# Side-chain replacements in a minibinder for a NifU-related protein

The target was a NifU-related protein from Maricaulaceae, involved in Fe-S cluster formation.

Target sequence: MSEIYTNDLLELAADILHIGRLPDPDGSASRVSRICGSELTLDLKVADGRIADLGLEVKACALGQASASVFARAALGADLEEIRVTREALRLMLKEGAPAPNGRFSALKALQPAASYRQRHGSIMLAFDAAEQAFEAALSQD

Starting binder sequence: NEEIKMFKKLIKAKAEKKDELDEEANEEEDSDGAGEIIEELNEVQELIYILIQRLRRLLKKERA

A model of the two together, with the target as the first chain:
């Protein structure tokens, strides 16, 4: 099904906010999906348990780019539990056909048809995998 | 913008081609055939990324 590659999804994939590296992040993570040749690096600053600033670099397929874009557009102000809940809901949406995530990342529903595109699941998860890892790194700066 | 419209159509077409190639690779168990499909997949993925970057630059120009 090619209905997933809508004009809105393609603009989302192209117009990713916060591209670039942060100069002194509190935590960082790099993730790769070797099957798709996709990669993402995320830098975070965390204040009061919430994302205060971010920078990312991403090279992925259109669906992975769109997923990273949804994360970047809504990440400011998110706490770790929101990231964890969203990451798990996204995984279940793709792997089990569960409902799309609620809350600040609800635009991920545009990727729900990707449940049938198993080869894209890793690329779609990259940003949220990196977000959990980078946030945990920021909190573990001891 | 006609140029933005063109790149969206190109990206969609190449992304659909990539999905078709992924399905073919899953069904192909012969290593010789799979290798050719994988090489084409890599080429199409790189092209999609390049086209997305061009679309990004065009969107930035339109919004400036």
């Amino acid at each position: 099904m090619s209905e997933i590659y809508t004009n809105d999804l393609l603009e989302l994939a192209a117009d990713i906010l916060h591209i670039g590296r942060l100069p002194d992040p509190d935590g960082s993570a790099s993730r790769v999906s070797r099957i798709c040749g996709s990669e993402l690096t995320l830098d975070l600053k965390v204040a009061d348990g919430r994302i205060a600033d971010l920078g990312l670099e991403v090279k992925a397929c259109a669906l992975g780019q769109a997923s990273a874009s949804v994360f970047a557009r809504a990440a400011l102000g998110a706490d770790l539990e929101e990231i964890r809940v969203t990451r798990e809901a996204l995984r279940l949406m793709l792997k089990e056909g569960a409902p799309a995530p609620n809350g600040r990342f609800s635009a991920l529903k545009a990727l729900q048809p990707a449940a049938s595109y198993r080869q894209r699941h890793g690329s779609i998860m990259l940003a949220f995998d990196a977000a959990e890892q980078a946030f945990e790194a920021a909190l573990s700066q001891d | 913008n006609e140029e933005i419209k063109m790149f969206k159509k190109l990206i969609k077409a190449k992304a659909e081609k990539k999905d078709e190639l992924d399905e073919e690779a899953n069904e192909e168990e012969d290593s010789d055939g799979a290798g050719e499909i994988i090489e084409e997949l890599n080429e199409v993925q790189e092209l999609i990324y390049i086209l997305i970057q061009r679309l990004r630059r065009l969107l930035k120009k339109e919004r400036a």

All structures and binding effects described here were predicted rather than measured, and may be mistaken.

## Tryptophan in place of Tyr49

The first candidate put tryptophan in place of Tyr49, which lay on the binder's second helix against the target's Lys59. It was about level by the score with the starting design, which remained the baseline. Tryptophan rested on the same lysine, suggesting that the larger ring found nothing useful beyond what tyrosine already covered.

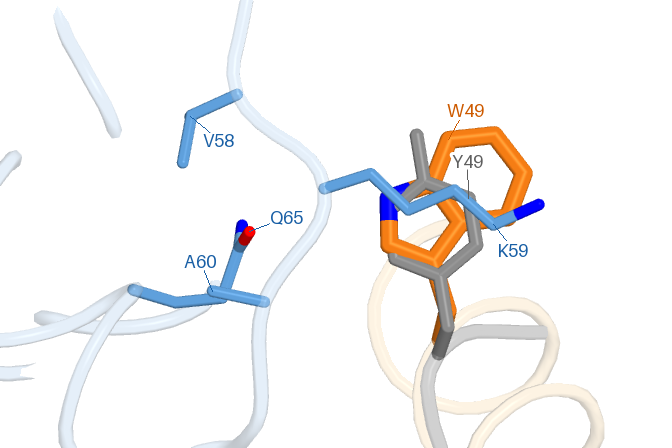
Tyr49 (gray) and its tryptophan replacement (orange) are shown with the target's Val58, Lys59, Ala60 and Gln65 (blue). Throughout, dashed lines are the polar contacts of just the one model drawn; some don't hold up in repeat predictions, and the text doesn't count them.

## Methionine in place of Lys8

Lys8, on the binder's first helix, touched the target's Asn7, Leu10 and Glu11 and formed a salt bridge with that glutamate. Methionine in its place was predicted to leave binding much the same and was not kept. It touched the same residues without the salt bridge, so the charge was probably either dispensable or offset by nonpolar contact.

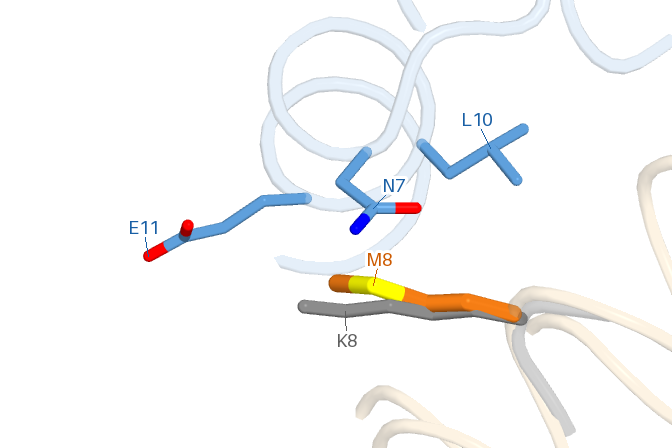
Methionine in place of Lys8 is shown beside the target's Asn7, Leu10 and Glu11.

## Serine in place of Ile52

This candidate carried serine in place of Ile52, a second-helix residue seated against the target's Ala14 and Ala62. It was predicted to bind worse than the baseline.

Serine gave up the alanine contacts and hydrogen-bonded to the target's Gln65. Elsewhere, the binder's Lys18 gained a hydrogen bond to the target backbone at Cys36, while the binder's Arg56 lost one to that backbone at Ile16. The new polar contacts apparently could not make up for the hydrocarbon surface that had covered the alanines.

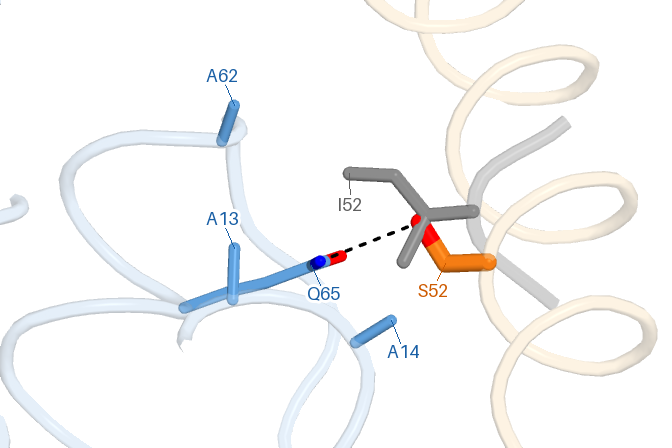
Serine in place of Ile52 is shown with the target's Ala13, Ala14, Ala62 and Gln65.

## Tyrosine in place of Ile52

Tyrosine was next placed at the same site, where Ile52 met the target's Ala14 and Ala62. The candidate was far less likely to bind, by the model. No reliable arrangement of the complex emerged, so its contacts could not be read. Taken with the serine result, this suggested a snug nonpolar site that serine underfilled and a rigid aromatic ring overcrowded.

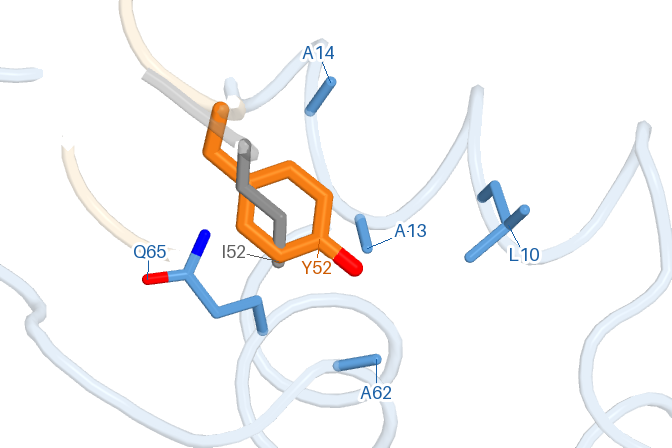
Tyrosine in place of Ile52 is shown near the target's Leu10, Ala13, Ala14, Ala62 and Gln65.

## Leucine in place of Lys8

Leucine took the place of Lys8, which lay along the target's Asn7, Leu10 and Glu11 and paired with the glutamate's charge. The replacement was predicted to strengthen binding, and this candidate became the baseline.

Leucine kept those neighbors and lost the salt bridge, just as methionine had, so the contacts alone did not explain the difference between them. Its branched, less flexible side chain may have fitted the target helix more closely, or given up less freedom on settling there.

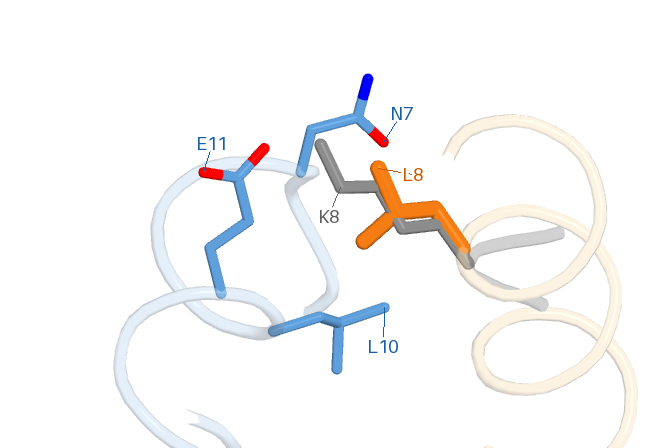
Leucine in place of Lys8 is shown with the target's Asn7, Leu10 and Glu11.

## Asparagine in place of Glu16

In the baseline containing Leu8, the binder's Glu16 leaned from the first helix onto the target's Ser2 and Tyr5. A candidate with asparagine there was inferior by the score.

Asparagine retained only the Tyr5 contact. The binder's Lys12 picked up contacts with the target's Thr6 and Leu10 and a hydrogen bond to Asn7, while the binder's Leu8 parted from the target's Glu11. These shifts apparently did not compensate for the loss of glutamate's reach, its charge or its greater tendency to form a helix.

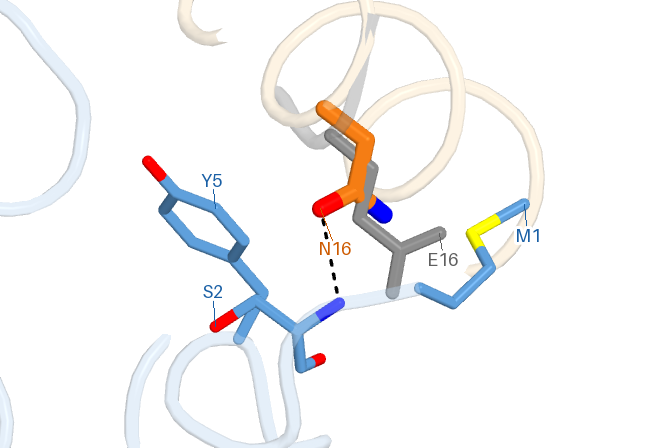
Asparagine in place of Glu16 is shown beside the target's Met1, Ser2 and Tyr5.

## Isoleucine in place of Leu55

Leu55, on the binder's second helix, contacted the target's Ala14. Isoleucine in its place was predicted to weaken binding greatly, and the binder could not be positioned with confidence. Although the two residues are isomers, isoleucine branches next to the backbone. That shape may have suited the helix less well or obstructed its close approach to the small alanine.

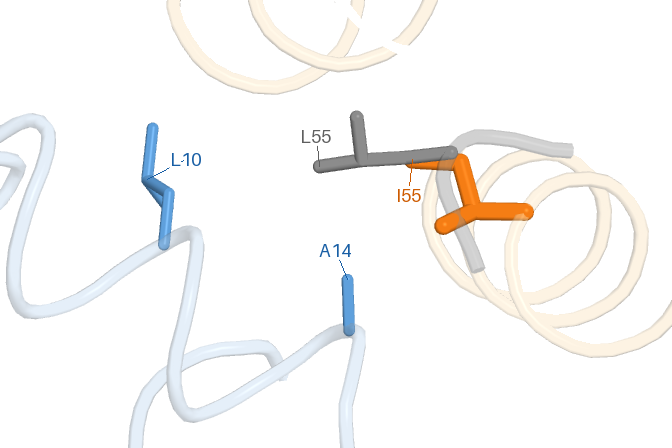
Isoleucine in place of Leu55 is shown with the target's Leu10 and Ala14.

## Aspartate in place of Ala15

This candidate had aspartate in place of Ala15, a first-helix residue touching the target's Tyr5. It was predicted to bind far worse than the baseline. The modelled complex was too uncertain to interpret. Aspartate holds its charge close to the backbone, and it may have been shielded from water here without reaching a compensating partner. It also favors helices much less than alanine does.

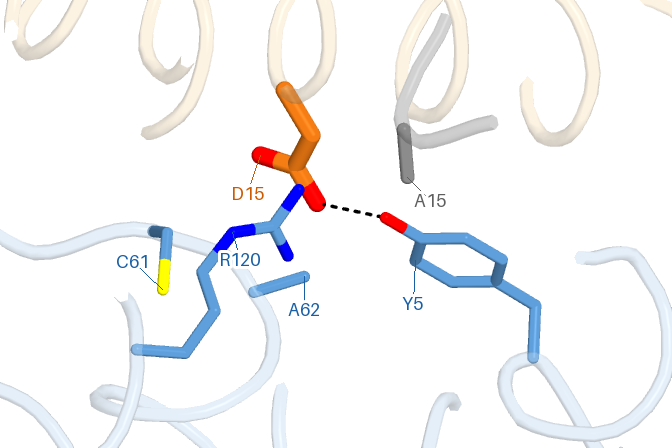
Aspartate in place of Ala15 is shown among the target's Tyr5, Cys61, Ala62 and Arg120.

## Serine in place of Glu16

Serine was put in place of the binder's Glu16, the neighbor of the target's Ser2 and Tyr5. The candidate was far inferior by the score and yielded no trustworthy binding geometry. Like asparagine, serine is shorter than glutamate, uncharged and less at home in a helix. Any of these could have mattered, and the larger loss with the smaller residue was consistent with a need for reach.

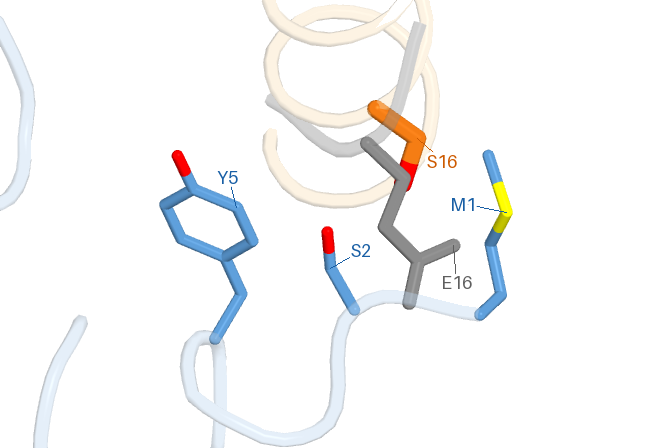
Serine in place of Glu16 is shown with the target's Met1, Ser2 and Tyr5.

## Methionine in place of Leu59

Leu59, toward the end of the binder's second helix, rested against the target's Glu11. With methionine there, the candidate was about as likely to bind, by the model, and the baseline stood. Methionine preserved the contact, although the binder's Arg63 lost its salt bridge to the same glutamate. The site seemed to accept either nonpolar chain.

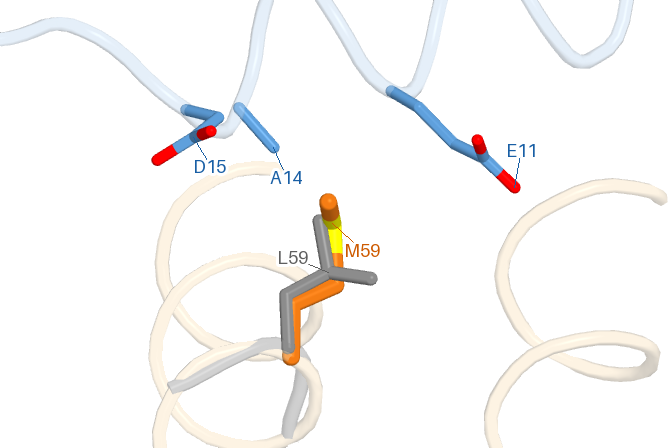
Methionine in place of Leu59 is shown near the target's Glu11, Ala14 and Asp15.

## Valine in place of Ile48

Valine replaced Ile48, a second-helix residue with no persistent contact with the target. This was predicted to weaken binding sharply. Valine made no lasting contact either, so the interface contacts offered no explanation. The missing carbon may have helped hold the binder's helices in register, an indirect role that remained conjecture.

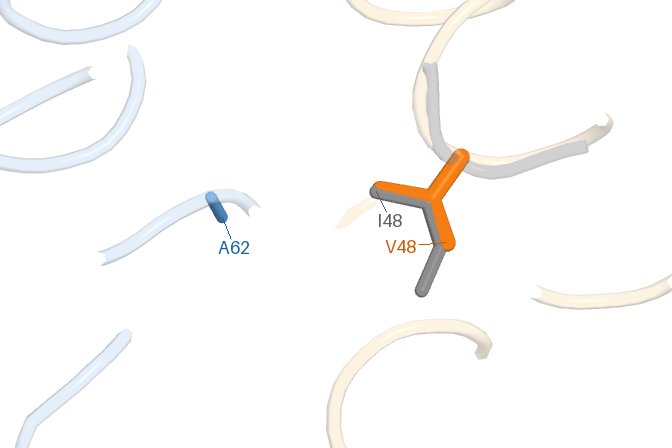
Valine in place of Ile48 is shown with the target's Ala62.

## Histidine in place of Arg56

Arg56, on the binder's second helix, hydrogen-bonded to the target backbone at Ala14 and Ile16 and lay against the target's Ala14 and Ile19. Histidine in its place made the candidate much less likely to bind, by the model.

Histidine kept the hydrogen bond and packing at Ala14 but reached neither isoleucine. Arginine's long chain ends in a group able to donate hydrogen bonds to several backbone carbonyls at once, and the compact ring probably could not span this stretch of the target.

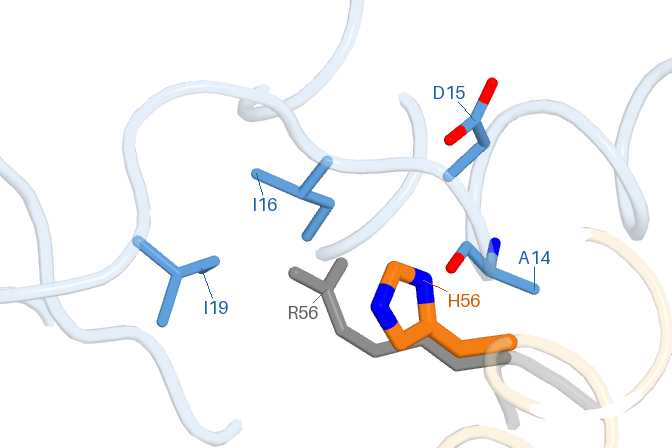
Histidine in place of Arg56 is shown beside the target's Ala14, Asp15, Ile16 and Ile19.

## Glutamate in place of Ala15

Glutamate was put in place of the binder's Ala15, whose methyl group met the target's Tyr5. The candidate was superior by the score and became the baseline, now carrying both Leu8 and Glu15.

Glutamate stayed against Tyr5, touched the target's Ala62 and hydrogen-bonded to that residue's backbone. It also engaged the target's Arg120 through a salt bridge and a hydrogen bond involving its own backbone. The binder's Leu8 lost contact with the target's Glu11. Since aspartate had offered the same charge, the likely difference was length: an extra methylene let the carboxylate reach its partners.

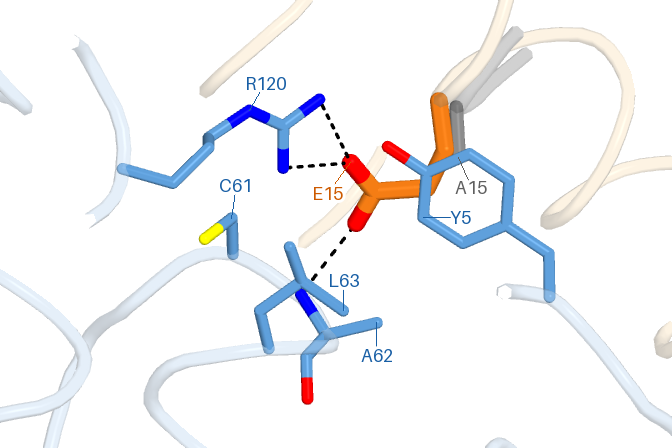
Glutamate in place of Ala15 is shown among the target's Tyr5, Cys61, Ala62, Leu63 and Arg120.

## Glutamine in place of Asp19

One helical turn farther along, the binder's Asp19 touched the target's Tyr5 and Tyr117, hydrogen-bonded to Tyr5 and formed a salt bridge with the target's Arg120. With glutamine in its place, the candidate was predicted to bind worse than the new baseline.

Only the Tyr117 contact survived. In the binder, Glu15 also lost its backbone hydrogen bond to Arg120 and Glu16 left Tyr5, though Gln45 gained contact with the target's Cys61. The short, charged aspartate appeared to organize a network that extended to its neighbors.

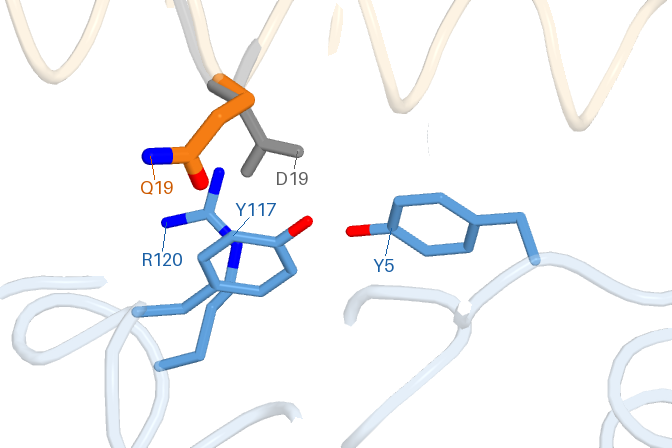
Glutamine in place of Asp19 is shown with the target's Tyr5, Tyr117 and Arg120.

## Asparagine in place of Gln45

In the baseline, Gln45 on the binder's second helix only grazed the target's Cys36 and Gly37. Asparagine in its place was predicted to make little difference to binding and was not adopted. It formed a hydrogen bond to the backbone of Cys36, which may have been worth little more than the bonds to water that it displaced.

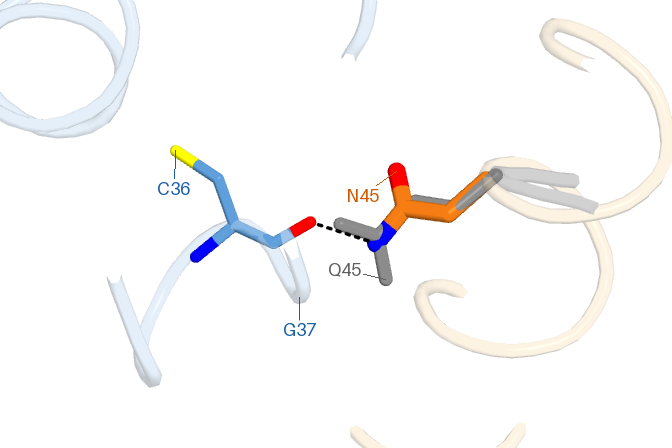
Asparagine in place of Gln45 is shown beside the target's Cys36 and Gly37.

## Leucine in place of Ile37

Leucine replaced Ile37, which sat early in the binder's second helix and made no sustained contact with the target. The candidate was comparable by the score, leaving the baseline unchanged. Leucine likewise stayed clear of the target, and the binder presumably accommodated either shape.

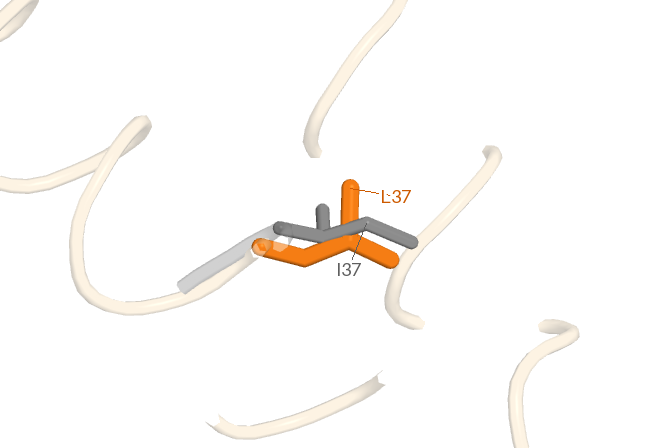
Leucine in place of Ile37 is shown with no target residue near enough to be drawn.

## The design with Leu8 and Glu15

The best design carried leucine in place of Lys8 and glutamate in place of Ala15. It was predicted to bind far better than the starting design, and its interface was modelled with confidence.

Final binder sequence: NEEIKMFLKLIKAKEEKKDELDEEANEEEDSDGAGEIIEELNEVQELIYILIQRLRRLLKKERA

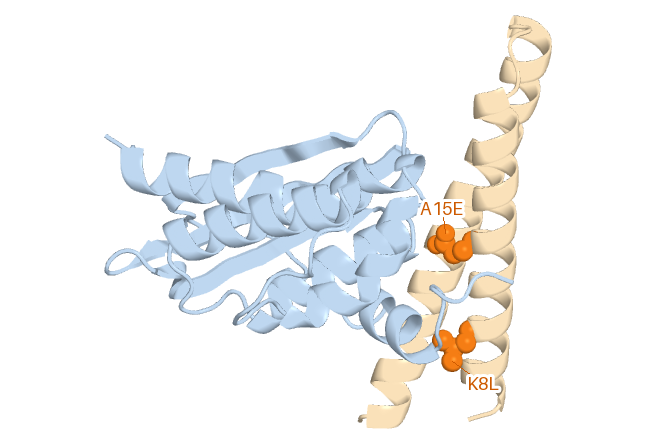
The whole final complex is shown with the target in pale blue, the binder in pale orange and the replaced side chains, Leu8 and Glu15, as orange spheres.

## What the predictions favored

On the binder's first helix, the predictions favored acidic residues of particular lengths around the target's Tyr5 and Arg120: glutamate at positions 15 and 16, and aspartate at 19. Aspartate at 15, short neutral residues at 16 and glutamine at 19 were all disfavored. At position 8, facing the target's Asn7 and Leu10, leucine was preferred to lysine, whereas methionine brought no gain.

On the second helix, they favored closely fitted aliphatic residues, with Ile52 against the target's Ala14 and Ala62 and Leu55 against Ala14, together with Arg56 to span the adjacent target backbone. The binder's Ile48 mattered despite lacking a stable target contact. The replacements to avoid were serine or tyrosine at 52, isoleucine at 55, histidine at 56 and valine at 48. Positions 37, 45, 49 and 59 each tolerated the one similar residue tried. At the center of the predicted interface, however, similar chemistry was not enough, and a side chain also needed suitable length and branching.